Edits to a minibinder against a GntR family regulator

The site on this target, a GntR family transcriptional regulator from Mammaliicoccus, posed a problem of mixed chemistry. Acidic, basic and hydrophobic side chains lay close together across strands and loops, and a binder had to cover them without burying unpaired charges.

Target sequence: MTQTVKKYSDQVAVQGKTAEIKVIDLQVVPADDILCKHLSVSKNAPIQKIERIRQANSNITQYEVSYIPWETAPAITQKEAEDSLYRTLKEKYNQPIMRTVEKIEITFADDSIAKLLNYEVNHPCFYIETTTYGQNEKEIEYSISYFRGDITDFVIERNYINKGDV

Starting binder, 80 residues: SLPYALVEAEVPYKGDIINIYVYRPDRDGLAEAERLVKESDLLAYLLDIDGYLVVIEVVKESYLPVGEKAAKILVERIDK

Folding the sequences together gives this model.
């Protein structure tokens, strides 16, 4: 038996353009107990809180809040976060992303999330909680994301491998 | 320490958990992905999503589409 690697054929990329990121808020907040736990920082350490939305084909598809310790990457700018947060971390701050740990829940948009996503209340969303690790397992970002559950238009050709199938 | 997946994710779904792992498409990533598929006690699927190697573990095949959609989102976020 042989295994086959499935490839996505992503028709969204053919129909659309590169997703656009907009920063809707950027501030520094003191680390609370939750951020201390996820980022391994001291209480009240300065944390950059970056709120971004992502649009594809004129639709808002994602809302994300990223928490990055000031000490790790001081003074991230709006333009940098709109261009590429992870590339900025790697190239400007020498903080390459090595791996992430994600917790994903299927949930439903409440009033505030529906407004942020230009979406209907009680429609499905992916809620994603992320801890991002750099070198030596250092926590460099904690983030919370909401994705609209209804915006994906793509074609997948599948070759499934189930222990020895072709 | 041992090489880990680029992304490790859990998706609680209908009282079960869908597991997702994303690996670089290199020698070490392929070896780890193949080992996981071989050793898994669950239904395990190896996929290529946007050039990344992705393993999805489900208790039922009918859960795989949810895992695939979550995996696509995870891969797109690698470059966020």
């Amino acid at each position: 038996m042989t295994q086959t690697v499935k490839k996505y054929s992503d028709q969204v990329a053919v129909q659309g353009k590169t997703a656009e990121i907009k920063v809707i808020d950027l501030q520094v907040v003191p680390a609370d107990d939750i951020l201390c736990k996820h980022l391994s920082v001291s209480k009240n350490a300065p944390i950059q809180k970056i709120e971004r939305i992502r649009q594809a084909n004129s639709n808002i598809t994602q809302y994300e809040v990223s928490y990055i310790p000031w000490e790790t990457a001081p003074a991230i700018t709006q333009k940098e976060a709109e261009d590429s947060l992870y590339r900025t971390l790697k190239e400007k701050y020498n903080q390459p992303i090595m791996r992430t740990v994600e917790k994903i829940e299927i949930t439903f948009a409440d009033d505030s999330i529906a407004k942020l996503l230009n979406y209907e209340v009680n429609h499905p969303c992916f809620y994603i909680e992320t801890t991002t690790y750099g070198q030596n397992e250092k926590e460099i970002e904690y983030s919370i994301s909401y994705f609209r559950g209804d915006i994906t238009d793509f074609v997948i050709e599948r070759n499934y491998i189930n222990k020895g199938d072709v | 320490s041992l090489p880990y997946a680029l992304v490790e994710a859990e998706v609680p779904y209908k009282g079960d958990i869908i597991n997702i792992y994303v690996y670089r498409p290199d020698r070490d990533g392929l070896a780890e992905a193949e080992r996981l598929v071989k050793e898994s006690d669950l239904l395990a699927y190896l996929l290529d999503i946007d050039g990344y190697l992705v393993v999805i573990e489900v208790v039922k095949e009918s859960y795989l589409p949810v895992g695939e959609k979550a995996a696509k989102i995870l891969v797109e976020r690698i470059d966020k």

All structures and outcomes came from computational prediction, and none was measured in an assay. Each trial edited the baseline, meaning the best binder so far.

Trial 1. L74H and K80R altered binder helix 2 and the terminal loop. L74 had packed against target E102 and I104. K80 had formed salt bridges with target E64 and E141 and hydrogen bonds with S84, Y86 and S143, close to the like-charged R52. All told, the variant was predicted to bind much more weakly. No reliable pose emerged. Histidine may have been too polar beside target I104, or arginine too bulky for the lysine's site.

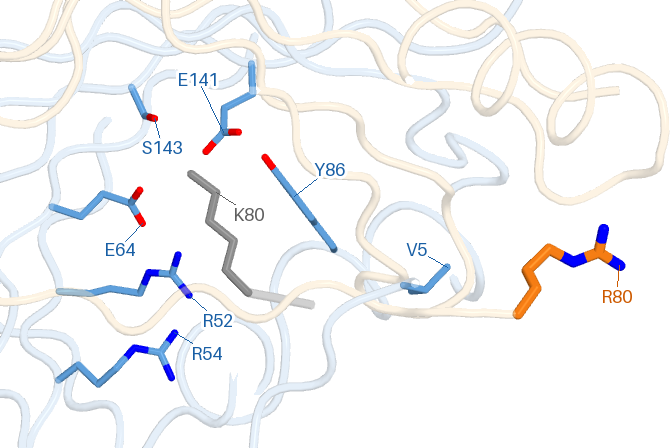
K80R on the baseline pose near target E64, Y86 and E141, with the old side chain gray, the new one orange and target residues blue. Each close-up shows one of several predicted models, with close polar atoms joined by dashes; the text follows the consensus of the predictions, so the two can differ.

Trial 2. R24A, L42V and K80E were all loop edits. R24 had grazed target I97 and M98, L42 had grazed target K163, and K80 had held its polar network. With these applied, predicted binding weakened. A24 and V42 made no steady contact, and E80 traded the network for a salt bridge with target R54. Binder Y45 and R77 also lost contacts. A carboxylate probably suited the acidic neighbors poorly, although that edit was not isolated.

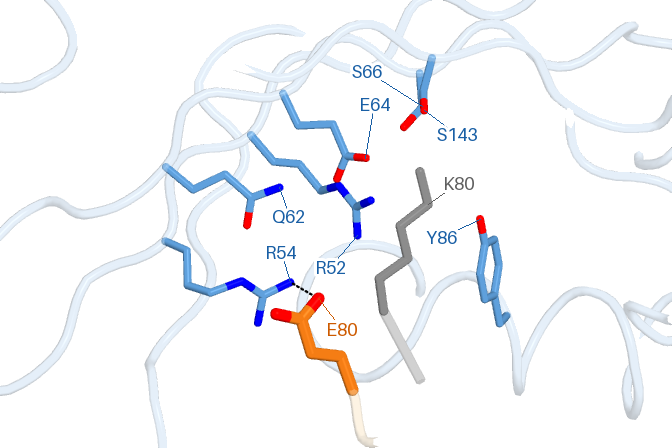
K80E near target R52, R54, E64 and Y86.

Trial 3. E8D, R24K and E34R each involved a charged position. E8, in strand 1, had formed a salt bridge with target R99 and backbone hydrogen bonds with T100 and E102. R24 had been marginal, and E34 in helix 1 had no steady partner. The edits appeared inconsequential for predicted binding. D8 lost the salt bridge but kept the backbone bonds, suggesting that strand pairing mattered more.

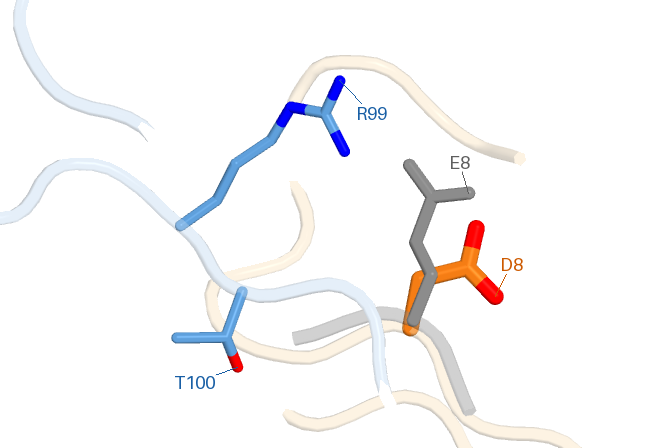
E8D beside target R99 and T100.

Trial 4. L6H and L64P replaced leucines in strand 1 and helix 2. L6 had bonded backbone to backbone with target T100, and L64 had only brushed target Y160. The pair merited attention because it sharply impaired modelled binding. No dependable complex formed. Proline, which lacks a backbone NH, may have distorted the helix, or histidine may have unsettled the strand.

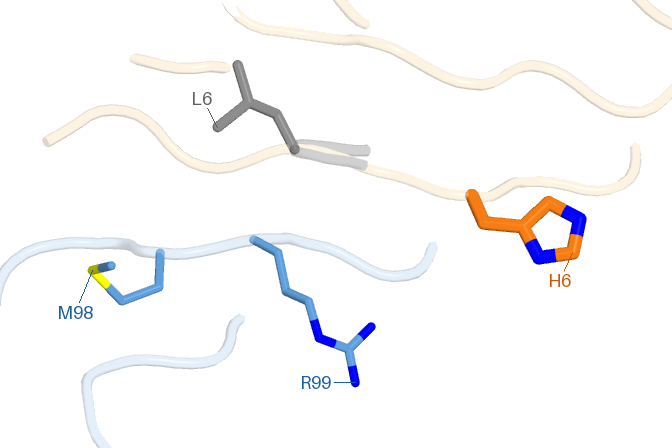
L6H on the baseline pose, beside target M98 and R99.

Trial 5. E8V, R24V and K80V removed charges. E8 had paired with target R99, R24 had grazed target I97 and M98, and K80 had paired with target E64 and E141. In the model, the variant seemed to bind far less strongly than the baseline. Its placement was uncertain. Since trial 3 had tolerated losing the R99 salt bridge, the missing lysine was a plausible contributor.

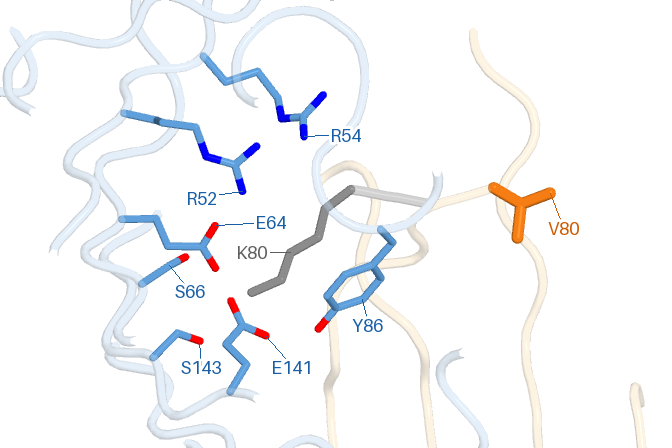
K80V on the baseline pose, near target E64, Y86 and E141.

Trial 6. D48E and K69A changed strand 3 and helix 2. D48 had lain along target V5, K6 and K7, with backbone bonds to K6 and Y8. K69 had packed on target F126 and bonded to the G149 backbone. The prediction placed the variant level with the baseline. E48 merely grazed target Q11, while A69 still met F126. The contacts did not explain why the lost bonds cost so little.

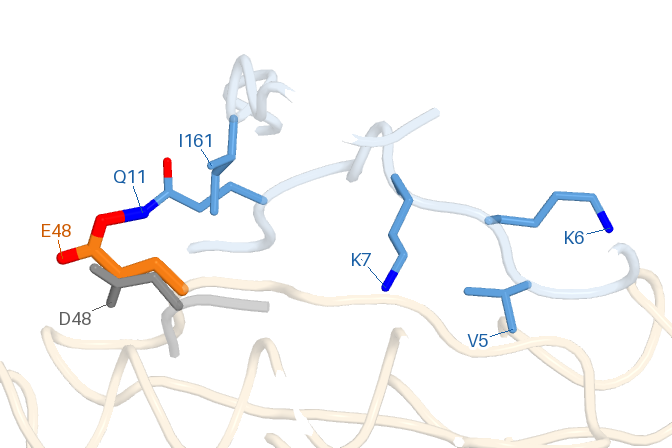
D48E near target V5, K6, K7 and Q11.

Trial 7. A9L, Y45H and K72E fell in strand 1, strand 3 and helix 2, where the old residues had packed on target E102, Y160 and Y8, respectively. Overall, the variant was expected to bind much more weakly. No credible pose was found. Leucine may have crowded a space suited to alanine, but the other edits could equally have been responsible.

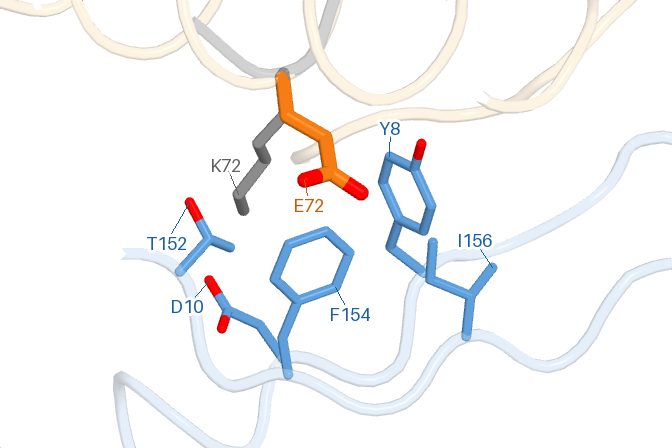
K72E on the baseline pose, near target Y8, D10 and F154.

Trial 8. L30A and E34Q changed helix 1 residues without steady target contacts, and K72Y replaced the lysine against target Y8. When these were applied, computed binding fell steeply. The complex could not be modelled reliably. Alanine may have weakened the binder's own packing, or a rigid ring may have fitted poorly in place of the flexible lysine.

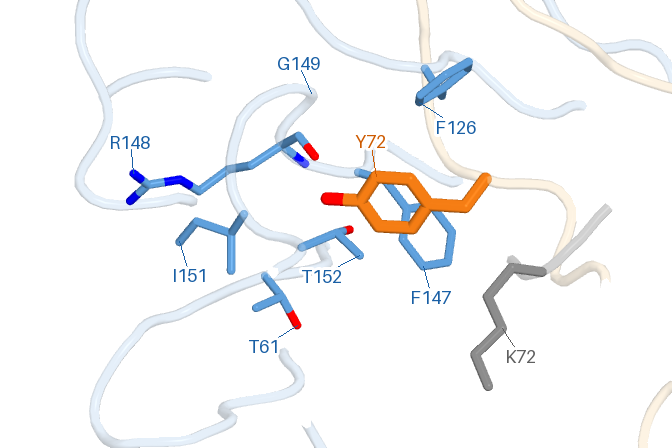
K72Y on the baseline pose, near target F126, F147 and I151.

Trial 9. L47Y, D48E and D50Y changed strand 3 and the next loop. L47 had packed on target K6, D48 had paired with the target's N-terminal segment, and D50 had no steady partner. The set appeared highly detrimental to predicted binding. No trustworthy pose resulted. D48E had been tolerated in trial 6, so suspicion fell on the tyrosines or the combination.

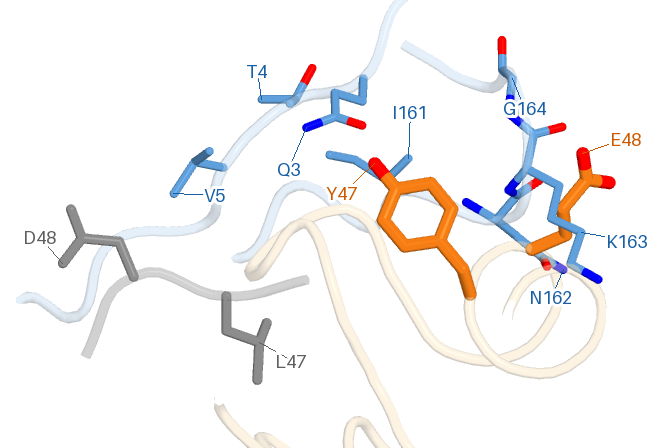
D48E and L47Y on the baseline pose, near target T4, V5 and I161.

Trial 10. E8K reversed the charge paired with target R99. E68D shortened a helix 2 residue that had formed a salt bridge with target R158 and a hydrogen bond with Y8. These edits were notable for greatly impairing predicted binding. The pose was unreliable. K8 may have repelled R99, and D68 may have fallen short of its partners.

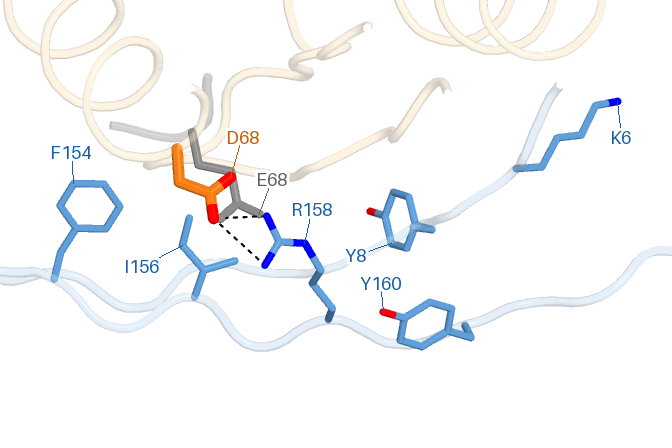
E68D near target K6, Y8 and R158.

Trial 11. V7K and L46I changed strands 1 and 3, where V7 had packed on target E102 and L46 on target V5. The variant seemed to bind more strongly in the model and became the baseline. K7 hydrogen-bonded to target T100 and formed a salt bridge with E102, which binder R77 gave up. I46 only brushed target I161, while binder L47 gained packing on target Y8. Matching the glutamate with a lysine was the likelier benefit, though neither edit was tested alone.

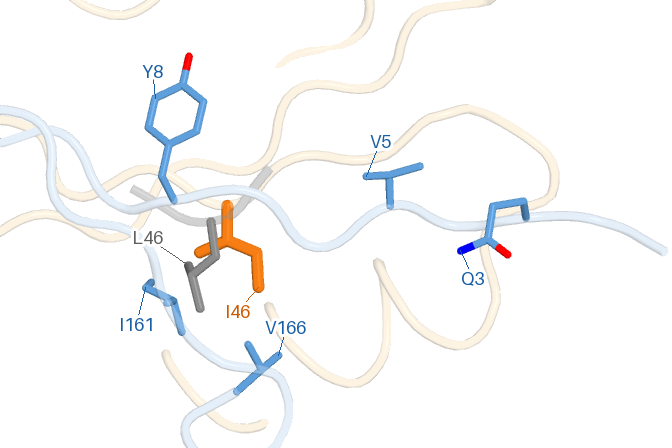
L46I near target V5, Y8 and I161.

Trial 12. P12K, V58R and K69E changed strand 1, strand 4 and helix 2. P12 had barely reached target K103, I104 and E105, V58 had no steady contact, and K69 had packed on target F126. The prediction put the variant above the baseline, and these edits were carried forward. The pose shifted, and K12 formed a backbone hydrogen bond with target I104. R58 had no steady partner, and E69 stayed on F126. Replacing proline probably supplied the NH needed to extend the strand pairing.

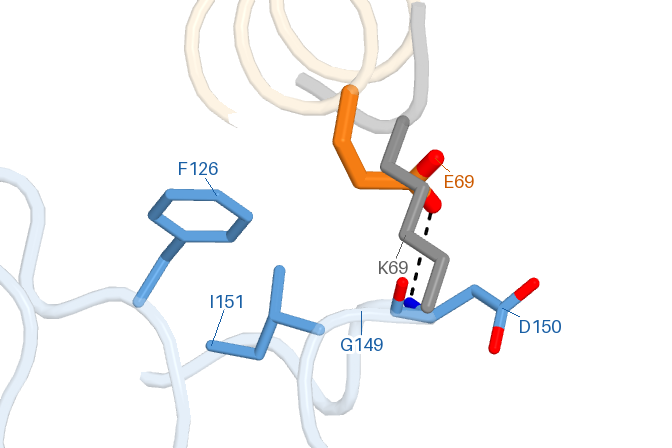
K69E near target F126, G149 and D150.

Trial 13. E39N, L64E and I78L changed both helices. E39 and L64 had no steady partners in this baseline, and I78 had grazed target Y86. Taken together, the edits were predicted to strengthen binding, and the variant became the baseline. Binder E64 formed a salt bridge with target K6, and binder D48 gained one with target K7. N39 and L78 added no contacts. Charge matching with the target's basic N-terminal segment plausibly explained the gain.

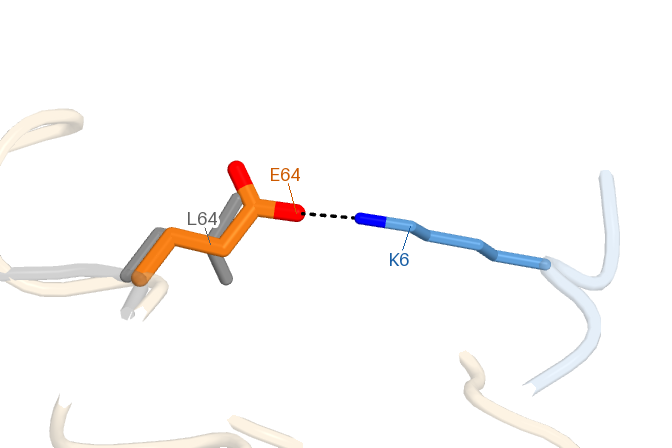
L64E beside target K6.

Trial 14. K14N replaced a loop lysine lying against the like-charged target R158. E69K replaced a glutamate that had packed on target F126 and D150 and bonded to the D150 backbone. With both applied, predicted binding was about unchanged. N14 made no steady contact and K69 kept only F126, while binder D48, P65 and A70 lost contacts. Relief of repulsion may have offset these losses.

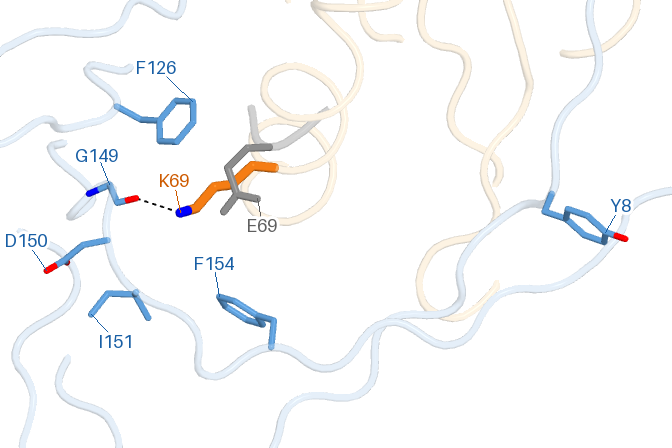
E69K near target F126, D150 and F154.

Trial 15. L47F, D50G and R77M came next. L47 had packed on target K6 and Y8, and D50 had brushed target A13. R77, in helix 2, had formed a salt bridge with target E64 and hydrogen bonds with T130 and S145. The set appeared neutral for computed binding. In a shifted pose, F47 grazed target R158, G50 had no steady partner, and strand 3 lost its backbone bonds to target K6. M77 packed on target I128 and F147, so hydrophobic contact may have substituted for polar bonds.

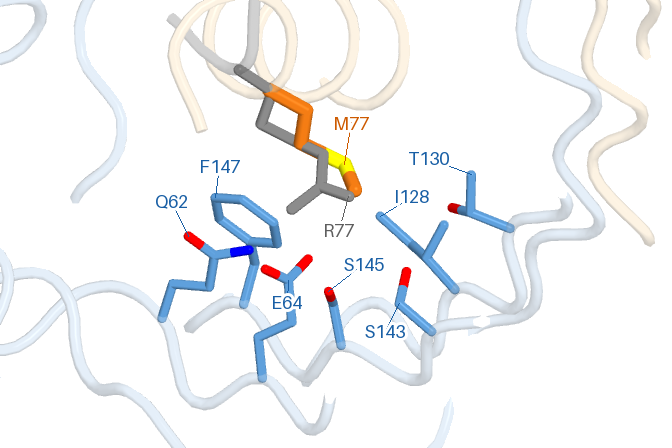
R77M near target E64, I128 and F147.

Trial 16. A9K, V37T and E69R replaced residues that had packed on target E102, on Q3, and on F126 and D150, respectively. The set stood out for severely impairing modelled binding. No reliable pose emerged. Position 69 had accepted alanine, glutamate and lysine, so crowding at position 9 was the likelier cause, in line with trial 7 but unproven.

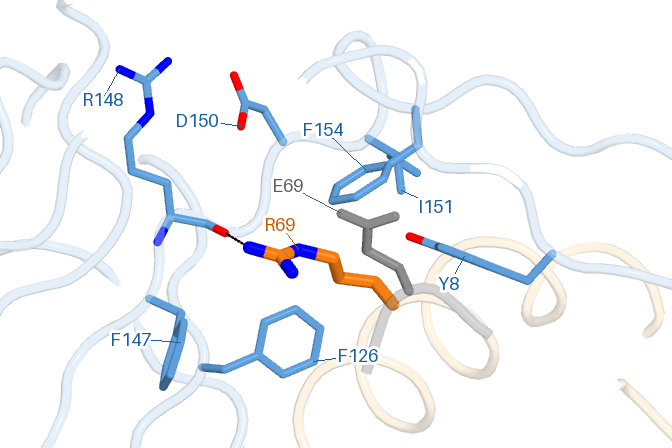
E69R on the baseline pose, near target F126, R148 and D150.

Trial 17. R24D, I46L and E69K revisited earlier positions. R24 had no steady contact, I46 had packed on target V5 and bonded to the K6 backbone, and E69 had met target F126 and D150. The variant seemed to bind about as strongly as the baseline in the model. In a shifted pose, D24 remained without a partner, L46 kept V5, and K69 kept F126 and bonded to the target G149 backbone. These reversions suggested that V7K and P12K had mattered more than L46I and K69E.

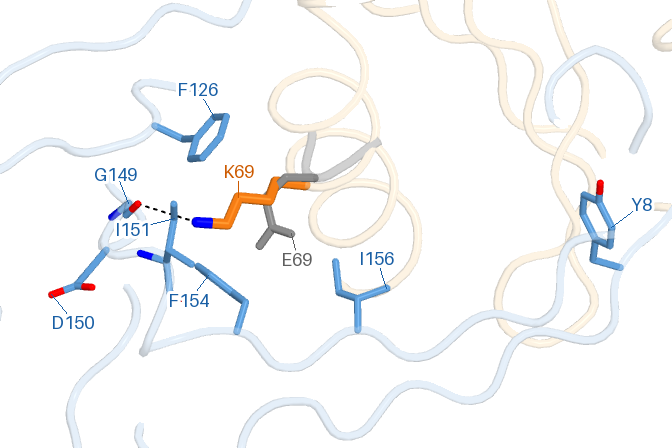
E69K near target F126, G149 and D150.

Trial 18. E34M, I46V and D50R replaced residues that had touched target Q3, V5 and K6, and (faintly) A13, respectively. The prediction placed the variant level with the baseline. The pose shifted: M34 packed on target I161, R50 packed on target F154, and V46 only grazed target R158 and I161. Binder L47 moved from target K6 and Y8 to I156 and R158, apparently exchanging one set of contacts for a comparable one.

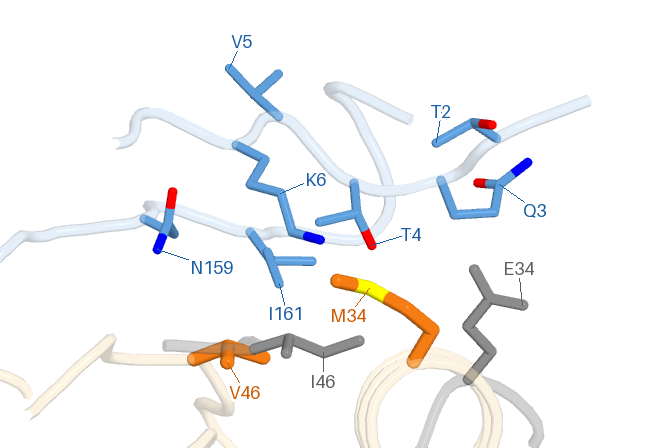
I46V and E34M near target Q3, V5 and I161.

The best design was that of trial 13, carrying V7K, P12K, E39N, L46I, V58R, L64E, K69E and I78L. It had a confidently modelled interface and was predicted to bind far better than the starting binder.

Final binder: SLPYALKEAEVKYKGDIINIYVYRPDRDGLAEAERLVKNSDLLAYILDIDGYLVVIERVKESYEPVGEEAAKILVERLDK

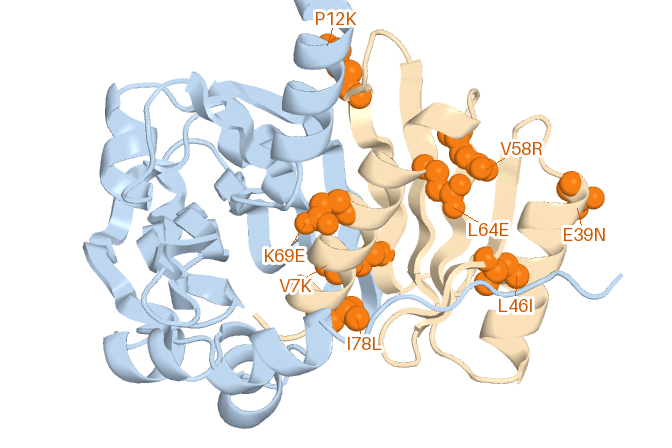
The final complex, with the target pale blue, the binder pale orange and side chains differing from the start shown as orange spheres.

The predictions favored a binder whose strand 1, from position 6 to 12, paired backbone to backbone with target T100, E102 and I104. That strand did best with lysine at 7 for target E102, alanine at 9, an acid at 8 and lysine replacing proline at 12. Acidic binder residues at 48, 64 and 68 complemented target K6 and K7. Hydrophobic binder residues V66, I73 and L74 covered target F126, F147 and I104, while binder K72 lay on target Y8 and binder K80 paired with target E64 and E141. Positions 46 and 69 accepted several side chains, and 77 accepted arginine or methionine.

The predictions disfavored variants with larger residues at 9, histidine at 6 or 74, proline at 64, tyrosines at 47 and 50, lysine at 8 with aspartate at 68, or replacements for K72 or K80. Because every trial combined edits, each of these preferences remained an inference.